# Mutating a nanobody against a flavodoxin-like protein

The target is a flavodoxin-like domain-containing protein from unclassified Anaerolineaceae.

Target sequence: MNISVIYYSKLGHSKKIAQAIADELGVKAQDIRDNPEIKDIESLYVVSGIYGGKSAPDMLEFLKTLDGQQIKQAYLLTSSGGKTTRAAELRAVLTKLGIPVAEEEFTCQGAIFLFGMGHPNKADIQNAIQFVQSVSQ

Starting nanobody, numbered sequentially along the chain: DVQLVESGGGVVQPGGSLRLSCVASGYTSSSYGNGWYRQAPGKEREKVAHISRTGFTLYADSAKGRFTISRDESKNTVYLQMNSLRPEDTAAYYCRAADGQLPEEYWGQGTLVTVSS

Here is the predicted structure of the unmutated complex.
Amino acid sequence: MNISVIYYSKLGHSKKIAQAIADELGVKAQDIRDNPEIKDIESLYVVSGIYGGKSAPDMLEFLKTLDGQQIKQAYLLTSSGGKTTRAAELRAVLTKLGIPVAEEEFTCQGAIFLFGMGHPNKADIQNAIQFVQSVSQ
Amino acid sequence: DVQLVESGGGVVQPGGSLRLSCVASGYTSSSYGNGWYRQAPGKEREKVAHISRTGFTLYADSAKGRFTISRDESKNTVYLQMNSLRPEDTAAYYCRAADGQLPEEYWGQGTLVTVSS
Repeated sequence: MNISVIYYSKLGHSKKIAQAIADELGVKAQDIRDNPEIKDIESLYVVSGIYGGKSAPDMLEFLKTLDGQQIKQAYLLTSSGGKTTRAAELRAVLTKLGIPVAEEEFTCQGAIFLFGMGHPNKADIQNAIQFVQSVSQ
Repeated sequence: DVQLVESGGGVVQPGGSLRLSCVASGYTSSSYGNGWYRQAPGKEREKVAHISRTGFTLYADSAKGRFTISRDESKNTVYLQMNSLRPEDTAAYYCRAADGQLPEEYWGQGTLVTVSS
């Protein structure tokens, strides 16, 4: 049960999601800007924002540094402004590394400037926890 | 401060059972997430079981189907029921409490489990 939760967060929204699911999984959420070591991981949870339909460049660059043989499975959790979008760029990077990525993704609305204030709300957090509970059995 | 005290270790035959207890004190509010870890001589400490504040559980592959983690909040106690014990389960067992949003984590001093014929 070697689990890692990594996140990149501009406005703190992905950080809140990452901390909640990490607590549920019994680990600490790790900010990619701290250059965490990702080694011998059974399950990697990647929490990041989608901006203008694009994944955060910092998260994409961090994922490219991973050793795909050290990671057995990955899960994607994203927040996007205005509407829900899939994390296709993050999935593509992980897939190129040979890391299996779960078909189901968690997405929720994130704040953009003054719109979406109050996200992630309590329901978003609960839904992220339920997603993690369902996929980590 | 949170203090954790383990008990229930001992010597058992292969195939036997033991129930470990971890009594917590010093709580100021709700339950922590809890885990059981073990360390055999010459090996690194490994996580065996986890129970979250919501009651969600996770197990190491070596423990699945044989070990059960549970919590009795009225007694501030976390249990590890260990069934079908094998010699490779011989280790010192440690209870851990942590809040995933805080830097602090707490450990007990350990209880020894020996599985031998």

None of these binders has been made or tested, so all structures and binding outcomes are computed predictions.

## F56W, D99Y, G100L and P103I

What happens to binding in this variant? It is predicted to fall sharply. In the starting binder, F56 rests against target E24 and Q133, and the backbones of D99 and G100 hydrogen-bond to target K28 and D23, respectively. Bulkier residues may crowd these contacts, but the variant has no reliable modelled pose to show it.

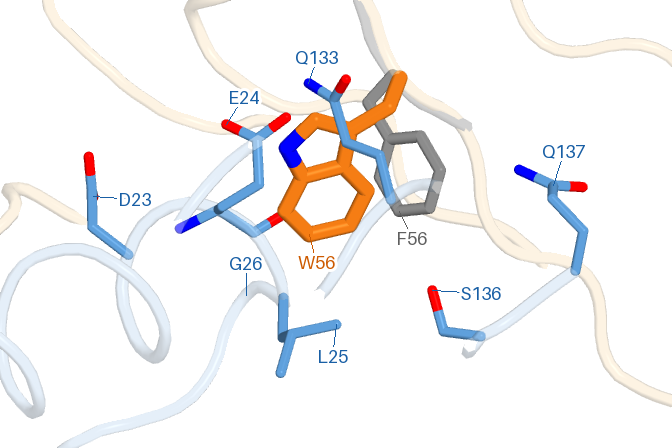
F56W is overlaid on the earlier pose near target E24 and Q133, with the old side chain gray, the new one orange and target residues blue. Each close-up shows one of several predicted models, with close polar atoms joined by dashes; some don't hold up in repeat predictions, and the text doesn't count them.

## S52K, T54K and G100D

If I introduce these mutations instead, does binding go down? Yes, predicted binding drops steeply, and no dependable pose emerges. Binder S52 and T54 both hydrogen-bond to target E24. Lysines complement its charge but may be too long to replace these hydroxyls, while D100 could repel target D23.

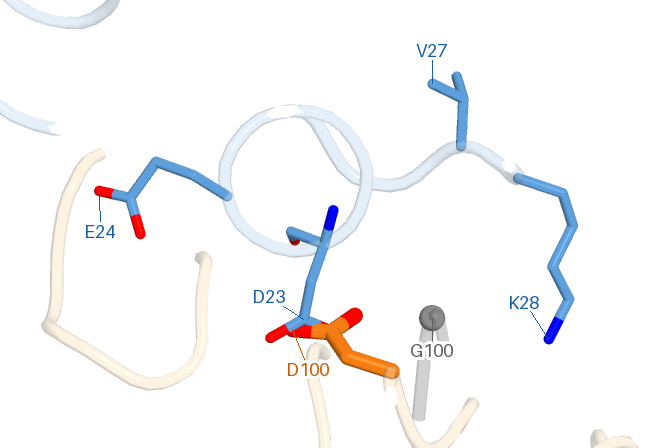
G100D is overlaid on the earlier pose near target D23 and K28.

## A98L, D99N and Q101L

Is this variant an improvement over the starting sequence? Yes, it is a predicted improvement. Where A98 makes no steady contact, L98 lies against target loop residues G26, V27 and K28, plausibly burying more surface. N99 removes a negative charge near target D23 but loses the backbone bond to K28, and L101 still touches target Q19. No mutation earns sole credit, and together they define the new parent sequence.

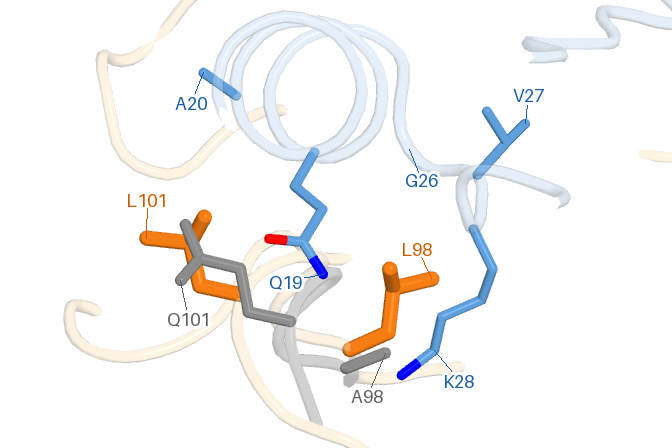
A98L and Q101L are shown with target Q19, G26, V27 and K28.

## F56Y, T57S, G100D and L101I

Do these mutations weaken the interaction? Yes, the predicted interaction weakens greatly, and the pose becomes uncertain. The parent's G100 bonds through its backbone to target D23, so aspartate may bring like charges together. The milder substitutions could also contribute.

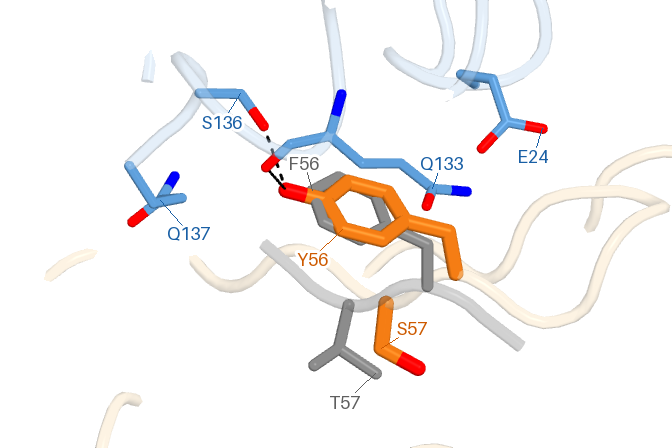
F56Y and T57S are shown with target E24, Q133 and Q137.

## H50M, L58M and L98R

What happens to binding with these substitutions? It likely goes far down, with no convincing pose. Methionine cannot reproduce the hydrogen bonds from binder H50 to the target backbone at E24 and G26. R98 also puts a positive charge where leucine meets target K28.

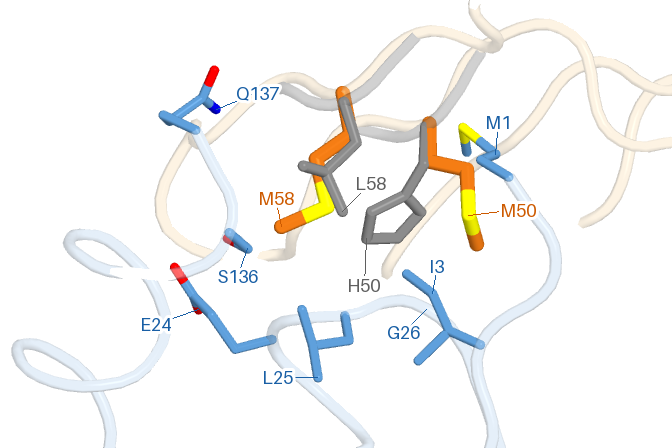
L58M and H50M are overlaid on the earlier pose near target M1, E24, L25 and G26.

## H50D, L58F, Y59F and R96E

If I make these mutations, does binding go down? Yes, it is predicted to drop heavily, and the binder cannot be placed reliably. Its H50 normally lies against target L25 and G26. A shorter, negative aspartate probably suits the nearby backbone carbonyls poorly, though its effect is not isolated.

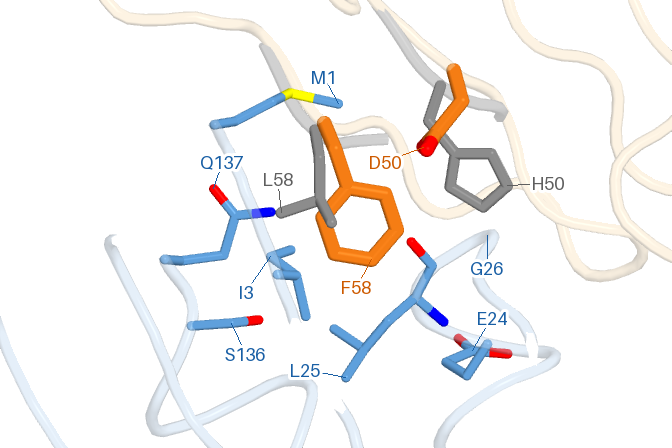
H50D and L58F are overlaid on the earlier pose near target M1, E24, L25 and G26.

## S29V, N34T, L101M and P103E

Is this variant an improvement over the parent sequence? Yes, predicted binding improves, and it becomes the parent. The new residues explain little directly: V29, T34 and E103 make no steady target contact, and M101 only grazes target D23. The gain may be indirect, since binder E105 now forms a salt bridge with target K28. However, binder L102 loses its backbone bond to that lysine, and the positive R96 now sits near it.

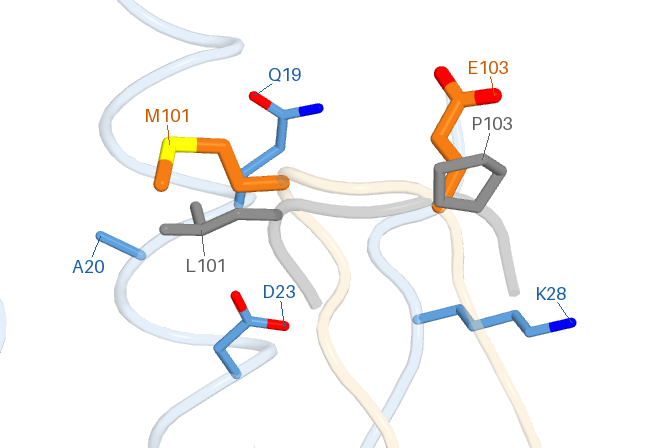
L101M and P103E are shown with target Q19, D23 and K28.

## T54S, N99D and L102T

Do these mutations weaken the interaction? No, the predicted interaction is essentially unaffected, and the parent sequence is kept. S54 preserves the hydrogen bond to target E24, suggesting that the hydroxyl matters more than threonine's methyl group. D99 returns a negative charge near target D23 without an evident net cost, and T102 makes no steady contact.

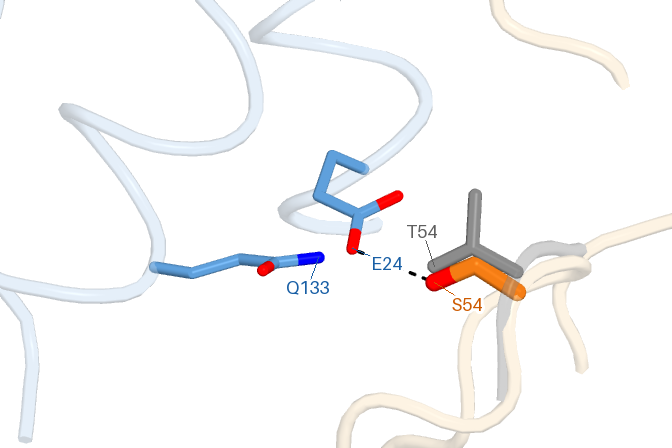
T54S is shown with target E24 and Q133.

## S52T, F56A and Y59V

What happens to binding in this variant? It likely falls a long way, and no trustworthy pose remains. F56A removes the ring that covers target E24, Q133 and Q137, a plausible cause. T52 keeps a hydroxyl, but its extra methyl group might disturb the bond to target E24.

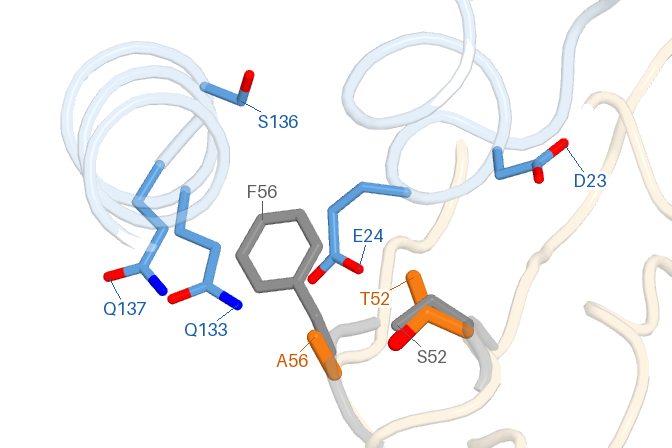
F56A and S52T are overlaid on the earlier pose near target E24, Q133 and Q137.

## S52G, L98M and N99R

If I introduce these mutations, does binding go down? Yes, predicted binding drops markedly. G52 has no hydroxyl to bond with target E24. M98 still touches target G26 and V27 but not K28, which also loses its salt bridge to binder E105. R99 only brushes target D23, despite their opposite charges.

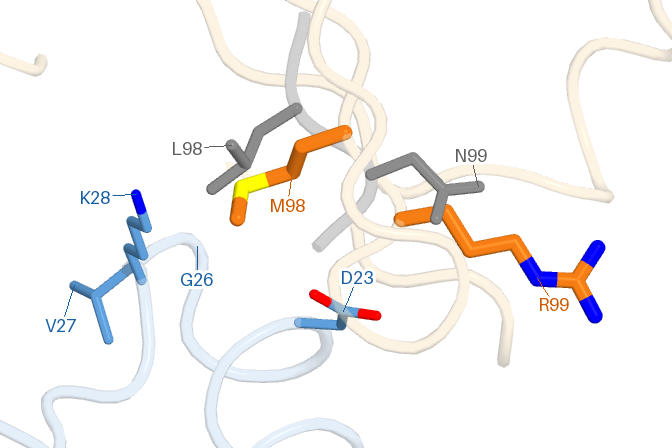
L98M and N99R are shown with target D23, G26, V27 and K28.

## H50D, R53Y and L58I

Is this variant an improvement over the parent sequence? No, it is predicted to be a large step backward, with no reliable pose. Tyrosine cannot keep the salt bridge from binder R53 to target D23, and D50 adds negative charge near target E24. Both probably worsen the match to this acidic helix.

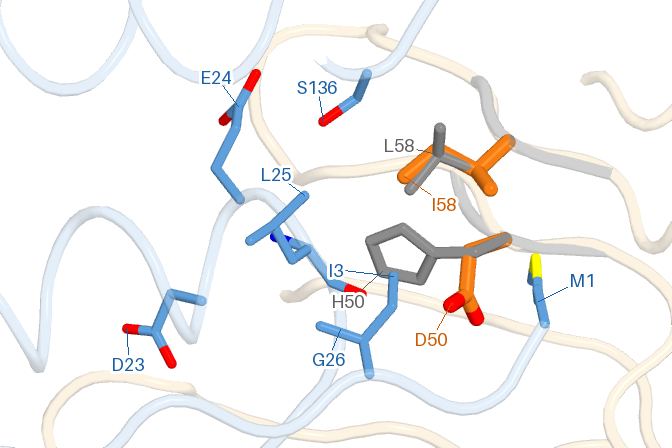
H50D and L58I are overlaid on the earlier pose near target M1, E24 and L25.

## R53L, F56T and L98F

Do these mutations weaken the interaction? Yes, the modelled interaction is far weaker. L53 gives up the salt bridge to target D23, T56 trades aromatic packing for a hydrogen bond to target E24, and F98 touches target D23 in place of G26. Binder H50 also loses its hold on target E24 and L25, suggesting a wider disturbance.

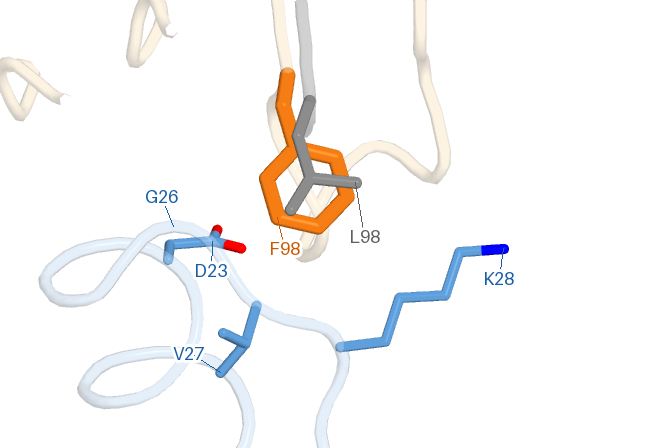
L98F is shown with target D23, G26, V27 and K28.

## Y59I, R96S and L102T

What happens to binding with these substitutions? It likely goes up, and this variant becomes the parent sequence. S96 removes a positive charge near target K28, plausibly easing repulsion, and binder E103 now leans against that lysine. Binder K47 gains a backbone-to-backbone bond with target M1 while losing its bond to target L25. I59 only skims the target and T102 makes no steady contact, though either could act indirectly.

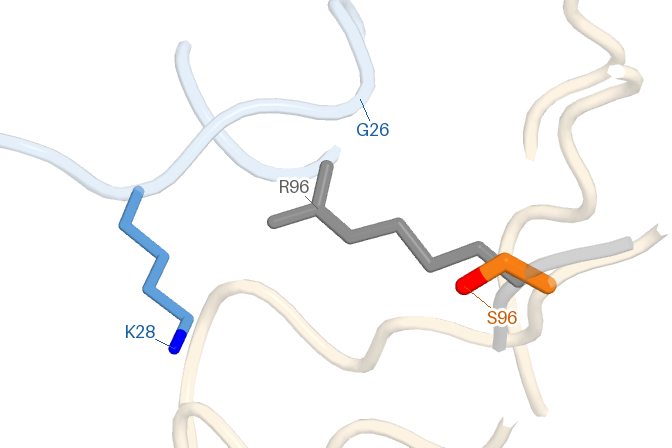
R96S is shown with target G26 and K28.

## T54K, F56I and L58F

If I make these mutations, does binding go down? Yes, a large drop is predicted. K54 leaves target E24 for I129, forfeiting the hydrogen bond. I56 keeps target Q133 but loses E24 and S136. F58 reaches beyond target M1 to L25 and S136, which apparently does not compensate.

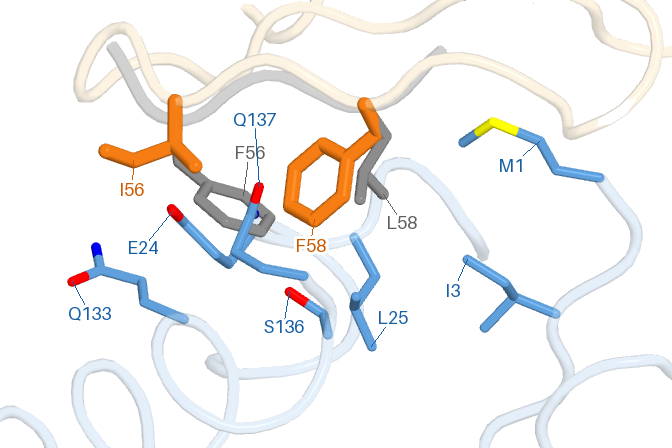
L58F and F56I are shown with target M1, E24, L25, Q133 and S136.

## R53L, T54F and L98I

Is this variant an improvement over the parent sequence? No, predicted binding is much worse. L53 and F54 lose the salt bridge to target D23 and the hydrogen bond to E24, and I98 no longer reaches target K28. Nonpolar side chains seem poor replacements for the partners of these carboxylates.

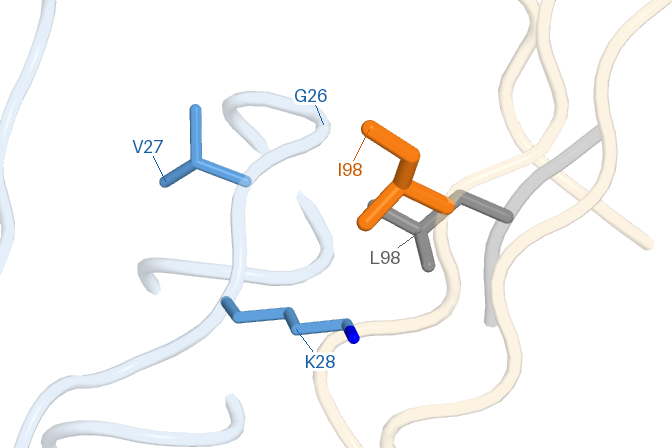
L98I is shown with target G26, V27 and K28.

## R53S, F56G and L58F

Do these mutations weaken the interaction? Yes, it is expected to weaken severely, and the pose is unresolved. The parent's contacts suggest why: serine lacks the charge that pairs with target D23, and glycine offers no side chain to cover target E24, Q133 and S136.

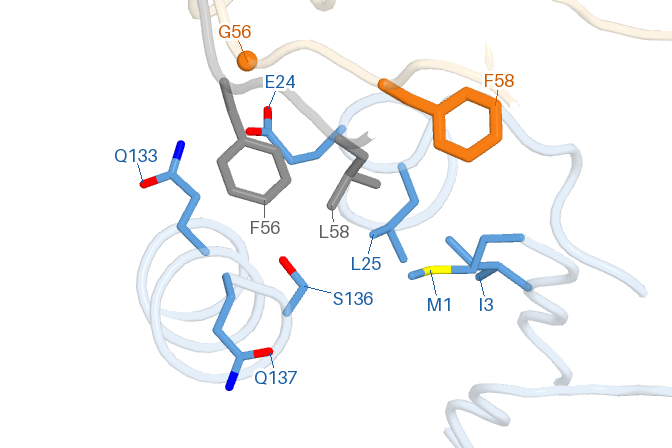
F56G and L58F are shown with target M1, E24, Q133 and S136.

## H50R, T54F, T57S and I59T

What happens to binding in this variant? It likely goes down substantially. R50 stays against target L25 and G26, but bonds to the backbone of D23 instead of E24 and G26. F54 contacts target I129 in place of E24. Losing these bonds to E24 is a plausible cause, since S57 and T59 have little or no target contact.

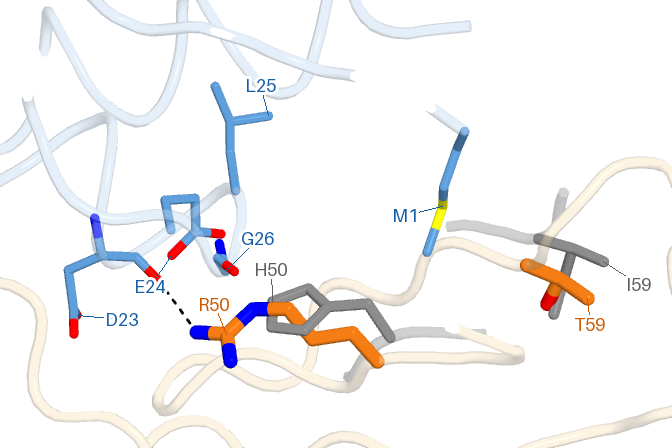
H50R and I59T are shown with target M1, D23, E24 and G26.

## F56Y, G100S and E105D

If I introduce these mutations, does binding go down? Yes, predicted binding drops sharply. Yet Y56 adds hydrogen bonds to target Q133 and S136, S100 adds bonds to target Q19 and D23, and D105 keeps the salt bridge to target K28. Meanwhile, binder L98 loses target V27 and K28, and binder K47 loses its backbone bond to target M1. These losses may matter, but the contacts do not clearly explain so large a drop.

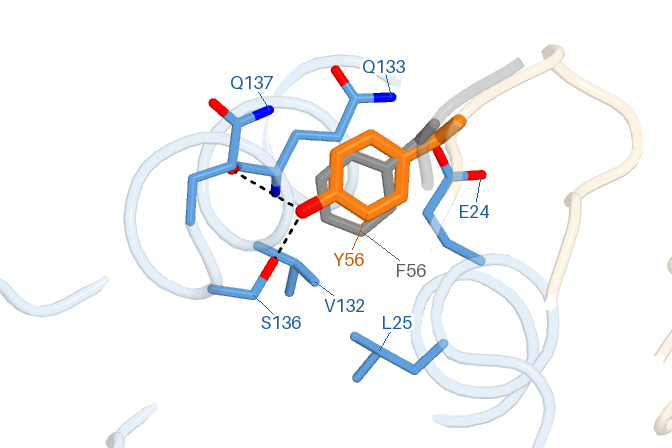
F56Y is shown with target E24, Q133, S136 and Q137.

## The resulting design and what the target favors

The best design carries S29V, N34T, Y59I, R96S, A98L, D99N, Q101M, L102T and P103E. It has a confidently modelled interface and is predicted to bind far better than the start.

Final sequence: DVQLVESGGGVVQPGGSLRLSCVASGYTVSSYGTGWYRQAPGKEREKVAHISRTGFTLIADSAKGRFTISRDESKNTVYLQMNSLRPEDTAAYYCSALNGMTEEEYWGQGTLVTVSS

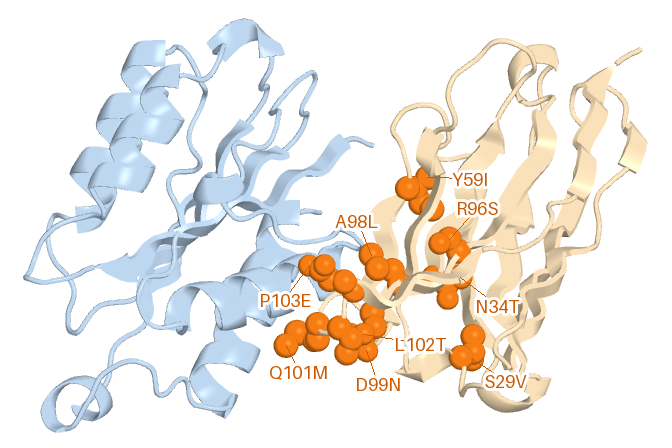
The final complex shows the target in pale blue, the binder in pale orange and side chains that differ from the start as orange spheres.

The predictions favor preserving the CDR2 residues around target D23 to G26: H50 for backbone hydrogen bonds, small hydroxyl side chains at 52 and 54 for target E24, R53 for target D23, and F56 for packing across target E24 and Q133. Binder K47 and L58 hold target M1. In CDR3, they favor leucine at 98 against the target loop, glycine at 100, and E105 paired with target K28, with a neutral residue at 96.

They disfavor variants that replace those polar CDR2 residues with bulky or nonpolar ones, alter F56 or give position 100 a side chain, even when new hydrogen bonds appear. Because every variant combines mutations, these preferences for individual positions remain inferences.